User: The target is a Corynebacterium ribbon-helix-helix antitoxin: MPRKSVPLRIDPAVYNAIAAWANQEMRSVNAQIEVMLRENLRKAGRLPKDTGEIPKRGRPKNPKSQT

The starting antibody Fv is: VH: EVKLVESGGGLVKPGGSLKLSCTASGIIFRLNGMSWVRQIPEKRLEWVASIRYDGATNYPDSVKGRFTISRDNVRNILYLQMSSLRSEDTALYYCARGIIPAYWGQGTLVTVSS VL: DIVMTQAAFSNPVTLGTSASISCRSTKSLVDSKGNTHLYWYLQKPGQSPQLLIYQLTNLQSGVPDRFSSSGSGTDFTLRISRVEAEDVGVYYCAQLVEAPMTFGGGTKLEIK

Predicted starting complex, target first:
Amino acid sequence: MPRKSVPLRIDPAVYNAIAAWANQEMRSVNAQIEVMLRENLRKAGRLPKDTGEIPKRGRPKNPKSQT
Amino acid sequence: EVKLVESGGGLVKPGGSLKLSCTASGIIFRLNGMSWVRQIPEKRLEWVASIRYDGATNYPDSVKGRFTISRDNVRNILYLQMSSLRSEDTALYYCARGIIPAYWGQGTLVTVSS
Amino acid sequence: DIVMTQAAFSNPVTLGTSASISCRSTKSLVDSKGNTHLYWYLQKPGQSPQLLIYQLTNLQSGVPDRFSSSGSGTDFTLRISRVEAEDVGVYYCAQLVEAPMTFGGGTKLEIK
């Protein structure tokens, strides 16, 4: 199934906080946002059971990709 | 607001084992990768383990096979199980938030000596 | 492993003047997208290390803008304009372009 694209307009200070967090995790901003959304859905009891893995696209330089 | 508190350090003989703990508050623990970094008595810093939010771990060759990082996402505790300890493992062990260590605790001292 | 090299001491500086701290790596820290995975930390006396700069040029939140960093793929400089007494400590460079993460030996900033 192709990924759903949704354009976002968010407060620049919020974006900067997300980007800094993503950097500390060695993941893309896109992956960071999805991780945060999934956790919020899980807490709300709204996360589907068959949700797939977060794709590795967008940030190829993750050190954990080494063996 | 972020608070990382290490514990479990102490004196241990070569070949011995020790389990360090790090209690985290002020963060959404399960969303954060975590690291252990040690500071050797000459003040050098050495990364010793990382664990991603999804549980994937990584280690340098110097500790691989002897150290195991793990996390308890319910109790918000990071662990470092150390075994086959050597005198060169003597250091102050820091818990840190991030795969890139961005916020550090105050450390717990491990001394490996006969 | 990528070796990060720093001099153990900076040239002593007078308060209010500029200081520079050098760092060199044995391999390029630039990834295929052109991002440079160089990090700077400060350890003040009696404290834990704190992150100052991530990915070569980005200031960590709460770090004054008198800190800056520049460099090429293997040669890097942290610059502190208008050095203050609170800037005293040991500065470490670090890389995570590839595992294992490695740190320089630290450079002690000295005030005259």

Where do they meet?

Model: Mainly at target residues Ala20 to Arg27, plus helical Val35 and Glu39. Numbering is sequential along each chain; antibody residues carry VH or VL, and the rest are the target's. All structures and effects here come from computed predictions, not measurements.

User: Does VL alanine 99 to tryptophan undermine what the starting design does well?

Model: No, it is predicted to build on it, and joins the parent sequence. In CDR-L3, alanine only grazes Pro63. Tryptophan lies against Pro60 and Asn62, with a backbone hydrogen bond to Lys61, so its broad ring probably anchors this target loop. VH Asp54 also gains a salt bridge to Arg59.

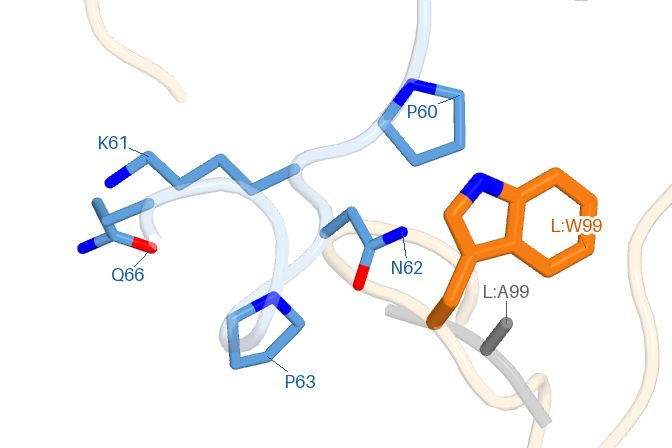
VL alanine 99 (gray) to tryptophan (orange), with target residues including Pro60, Lys61 and Asn62 in blue. These views use one predicted model apiece and draw its polar contacts as dashes; the text counts only contacts that most of the models share.

User: Before I order VH alanine 102 to isoleucine, VL tyrosine 39 to serine and VL glutamine 55 to leucine together, do they hurt binding?

Model: Yes, predicted binding suffers badly. VL Leu55 cannot keep glutamine's hydrogen bond to Asn23, and VL Ser39 gives up faint contacts with Asn23 and Met26. VH Ile102 still meets Gln24, but the antibody shifts. No single mutation can be blamed.

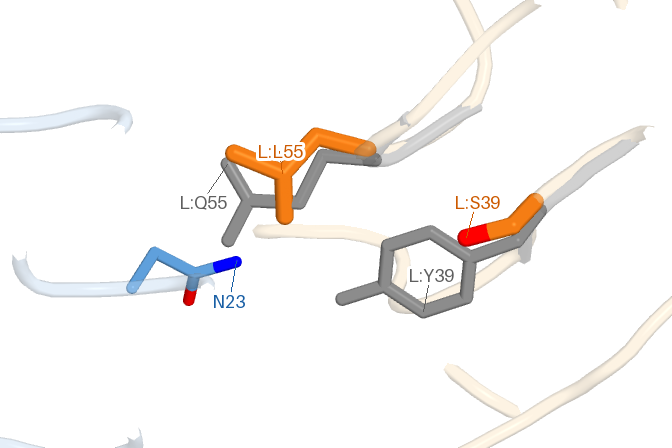
VL glutamine 55 to leucine and tyrosine 39 to serine near Asn23, with the old binder overlaid on the new pose.

User: Any binding benefit from VH isoleucine 100 to lysine?

Model: None, it's a predicted liability. This CDR-H3 position keeps its backbone bond to Gln24 and its Met26 contact, but trades packing against Gln24 for Asn23. The Arg59 salt bridge also disappears. A branched hydrophobic side chain seems to fit better than a flexible, charged one.

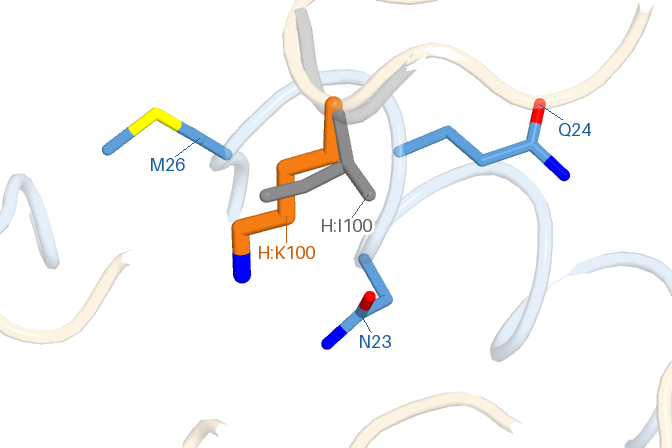
VH isoleucine 100 to lysine, with Asn23, Gln24 and Met26.

User: Does VH glycine 33 to arginine compromise recognition of the target?

Model: Yes, predicted recognition is severely compromised. Glycine's backbone hydrogen-bonds to Glu25, whereas the arginine variant cannot be placed reliably. This part of CDR-H1 may lack room for a long side chain.

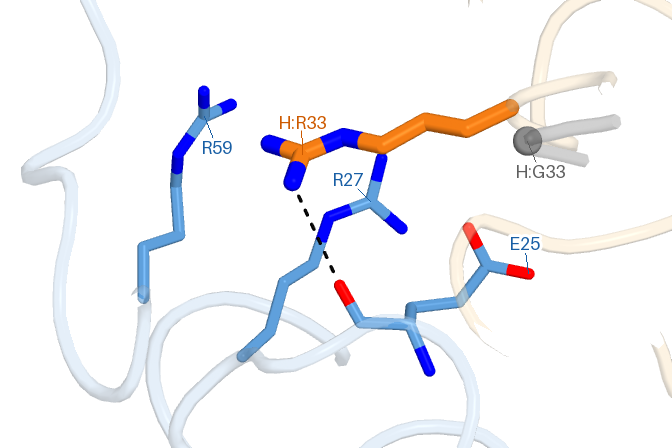
VH glycine 33 to arginine, with Glu25, Arg27 and Arg59.

User: Does VH arginine 52 to tyrosine undermine the parent sequence?

Model: No, the prediction improves, and the mutation stays. In CDR-H2, arginine presses its positive charge against Arg59. Tyrosine keeps that contact, presumably without the repulsion. VL Trp99 gains a hydrogen bond to the Pro60 backbone, although some Lys61 contacts go.

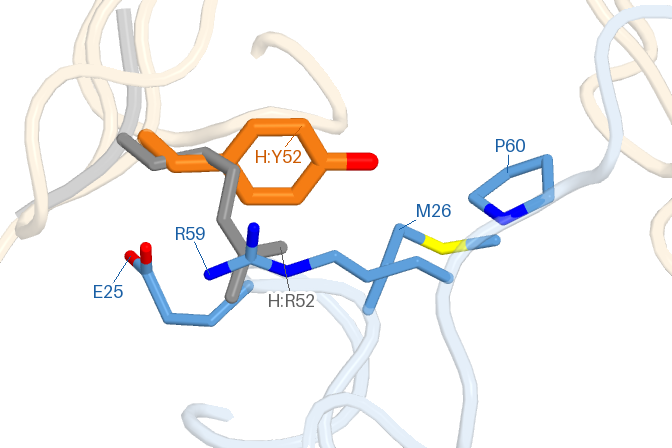
VH arginine 52 to tyrosine, with Arg59 and Pro60.

User: Before I order VH tyrosine 52 to asparagine, VL tyrosine 54 to arginine and VL leucine 96 to isoleucine, does the combination hurt binding?

Model: Yes, computed binding suffers greatly. In the parent sequence, VH Tyr52 rests on Arg59, VL Tyr54 on Ala20 and Asn23, and VL Leu96 on Met26 and Pro60. The variant has no dependable placement, so the cause stays unresolved.

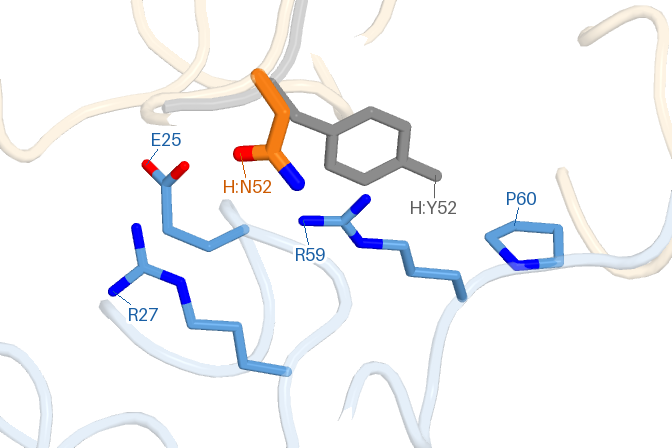
VH tyrosine 52 to asparagine near Arg59 and Pro60, overlaid on the earlier pose.

User: Any binding benefit from VH leucine 31 to tyrosine?

Model: None, it's a large predicted liability. Leucine nestles among Trp21, Val35 and Glu39. Tyrosine keeps the latter two but loses Trp21, and both neighbouring VH residues lose packing. The ring is probably too bulky here.

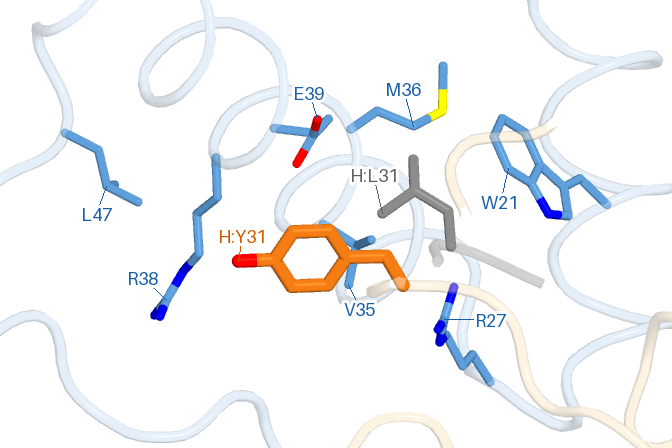
VH leucine 31 to tyrosine, with Trp21, Val35 and Glu39.

User: Does VH asparagine 32 to aspartate compromise recognition?

Model: No, modelled recognition is essentially unaffected, and the parent sequence stands. Aspartate keeps the hydrogen bond to Trp21 but loses packing there and sits near negative Glu25, apparently at little cost.

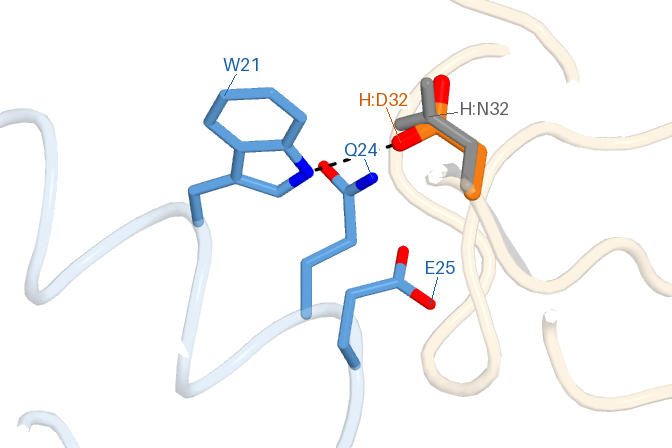
VH asparagine 32 to aspartate, with Trp21 and Glu25.

User: In VH, do leucine 31 to methionine, asparagine 32 to leucine and alanine 102 to aspartate undermine the parent sequence?

Model: Yes, together they are predicted to undermine it. VH Met31 adds contact with Met36, and VH Asp102 hydrogen-bonds to Gln24. VH Leu32 touches Trp21 and Glu25 but loses the Trp21 hydrogen bond. With these gains, the contacts don't readily explain the decline.

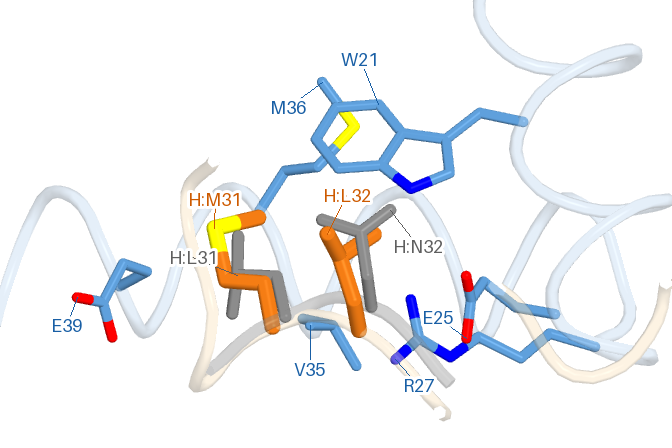
VH leucine 31 to methionine and asparagine 32 to leucine, with Trp21, Glu25 and Met36.

User: Before I order VH asparagine 32 to tyrosine, VL tyrosine 39 to asparagine and VL tyrosine 54 to valine, do they hurt binding?

Model: Yes, predicted binding suffers. The antibody repositions: VH Tyr32 meets Glu39 instead of Trp21, VL Val54 meets Gln24 instead of Ala20 and Asn23, and VL Asn39 has no lasting contact. VH Leu31 also leaves Trp21, which may contribute.

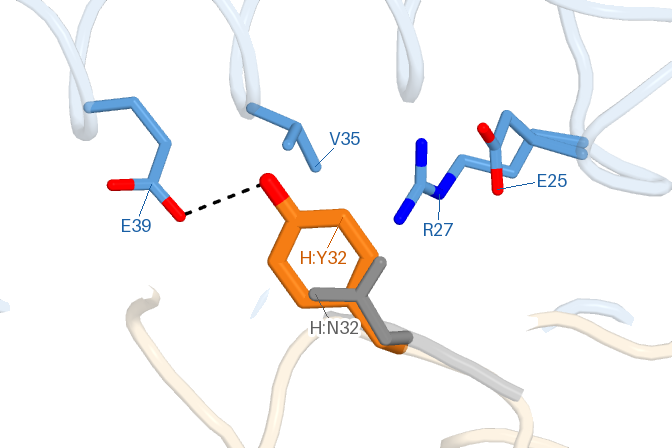
VH asparagine 32 to tyrosine near Val35 and Glu39, with the old binder overlaid on the new pose.

User: Any binding benefit from VH aspartate 54 to glutamate?

Model: None, it's a computed liability. Aspartate forms salt bridges with Lys56 and Arg59, while glutamate keeps only Arg59. The charge is identical, so the extra length probably misplaces it.

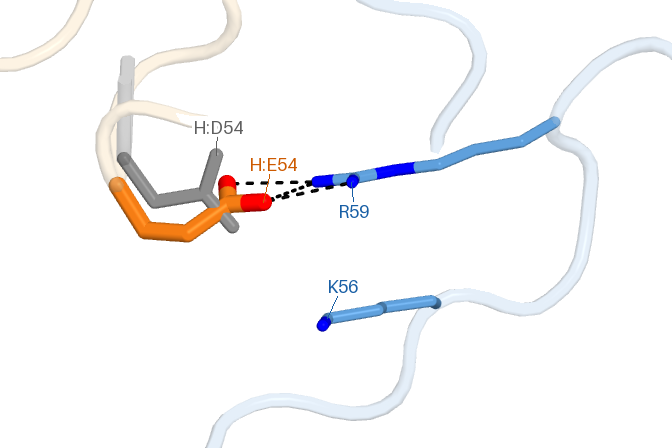
VH aspartate 54 to glutamate, with Lys56 and Arg59.

User: In VH, do leucine 31 to isoleucine, asparagine 32 to phenylalanine and alanine 102 to aspartate compromise recognition?

Model: No, predicted recognition improves, and all three enter the parent sequence. VH Ile31 keeps leucine's contacts and adds Met36, VH Phe32 lies against Trp21 without the hydrogen bond, and VH Asp102 still touches Gln24. A closer hydrophobic fit to the helices is plausible. Still, the earlier methionine variant also reaches Met36 and carries VH Asp102, so neither feature guarantees a gain, and this trial isolates no mutation.

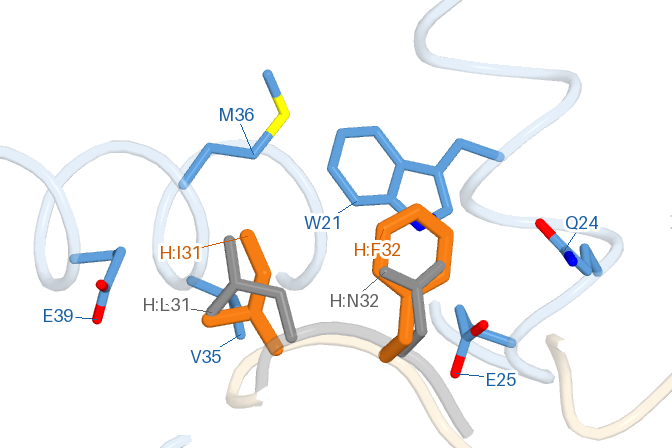
VH leucine 31 to isoleucine and asparagine 32 to phenylalanine, with Trp21, Val35 and Met36.

User: Does VH tyrosine 53 to histidine undermine the parent sequence?

Model: No, it keeps pace in the predictions, though it isn't adopted. Tyrosine leans on Val35, while histidine contacts and hydrogen-bonds to Arg27, seemingly an even trade.

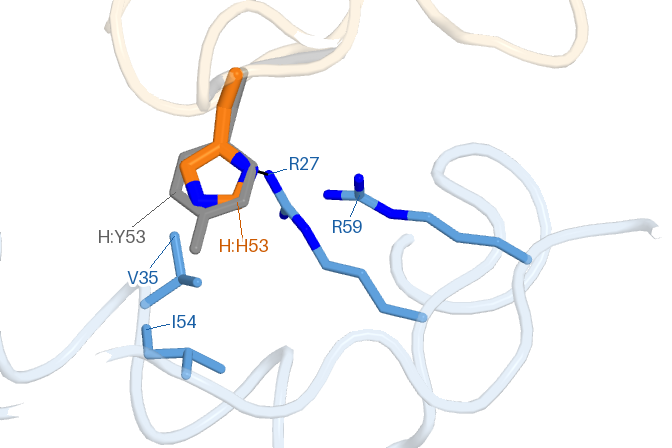
VH tyrosine 53 to histidine, with Arg27 and Val35.

User: Before I put VH arginine 30 to asparagine on the order sheet, does it hurt binding?

Model: Yes, expected binding suffers. Arginine lies along Glu39 and Arg42, forming a salt bridge with Glu39. Asparagine offers only a hydrogen bond to Glu39. The bridge and packing apparently outweigh any repulsion from Arg42.

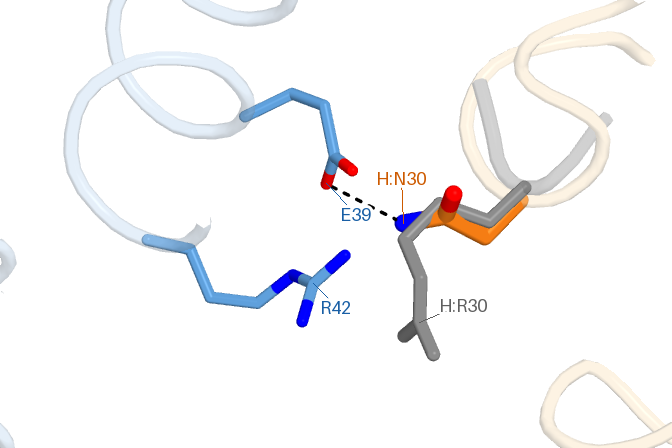
VH arginine 30 to asparagine, with Glu39 and Arg42.

User: Any binding benefit from arginine 30 to histidine, tyrosine 52 to valine and aspartate 54 to alanine, all in VH?

Model: None, they're a major predicted liability. VH His30 reduces the Glu39 salt bridge to a hydrogen bond, VH Val52 loses Arg59, and VH Ala54 merely brushes Arg57 instead of pairing with Arg59. The losses probably accumulate, though their shares are unknown.

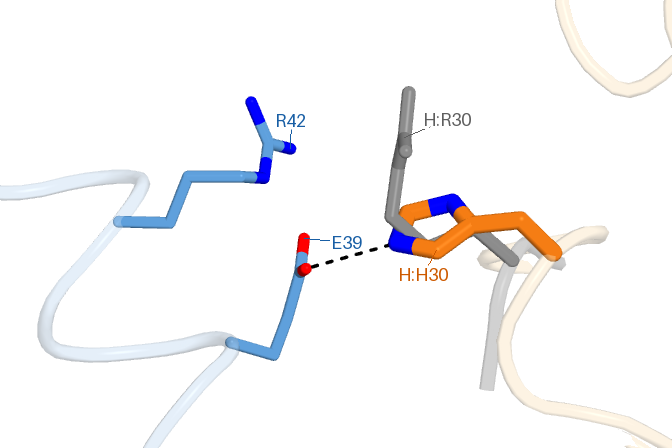
VH arginine 30 to histidine, with Glu39 and Arg42.

User: Do VH isoleucine 31 to methionine, VH tyrosine 52 to phenylalanine and VL tryptophan 99 to tyrosine compromise recognition?

Model: Yes, modelled recognition is compromised. VH Met31 loses Val35, and VL Tyr99 lacks tryptophan's hydrogen bond to the Pro60 backbone, while VH Phe52 retains Arg59. Either loss could matter.

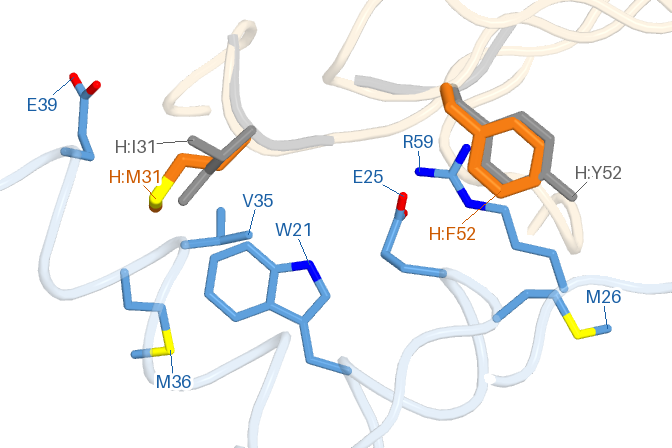
VH isoleucine 31 to methionine and tyrosine 52 to phenylalanine, with Trp21, Val35 and Arg59.

User: Which design comes out best overall?

Model: The one with VH Ile31, Phe32, Tyr52 and Asp102 plus VL Trp99. Its predicted binding is far better than the starting design's, with a confidently modelled interface: VH: EVKLVESGGGLVKPGGSLKLSCTASGIIFRIFGMSWVRQIPEKRLEWVASIYYDGATNYPDSVKGRFTISRDNVRNILYLQMSSLRSEDTALYYCARGIIPDYWGQGTLVTVSS VL: DIVMTQAAFSNPVTLGTSASISCRSTKSLVDSKGNTHLYWYLQKPGQSPQLLIYQLTNLQSGVPDRFSSSGSGTDFTLRISRVEAEDVGVYYCAQLVEWPMTFGGGTKLEIK

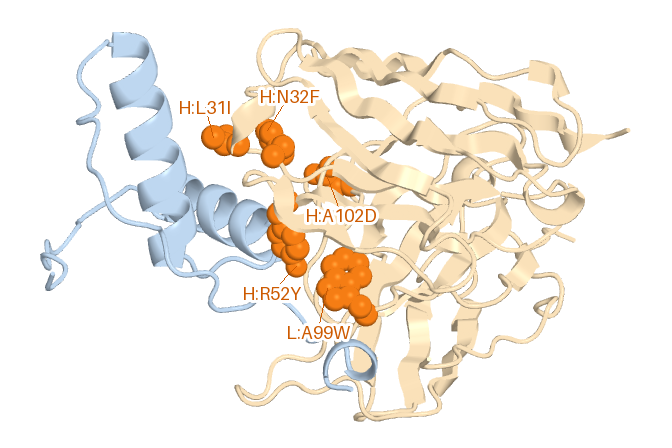
The final complex, target pale blue and antibody pale orange, with mutated side chains as orange spheres.

User: What does this target want from a binder?

Model: At the helices, the predictions favor aliphatic VH Ile31 and aromatic VH Phe32 together around Trp21, with positive VH Arg30 pairing with Glu39. Around Gln24 to Met26, they favor tiny VH Gly33 and hydrophobic VH Ile99 and Ile100, all making backbone hydrogen bonds. Along the target's loop, they favor aromatic VH Tyr52 and short, acidic VH Asp54 at Arg59, with VL Trp99 on Pro60.

They disfavor tyrosine at VH 31, arginine at VH 33, lysine at VH 100 and weakening the salt bridges. Combinations that disturb VL Tyr54 or VL Gln55 beside Asn23 also fare poorly, though neither position is tested alone.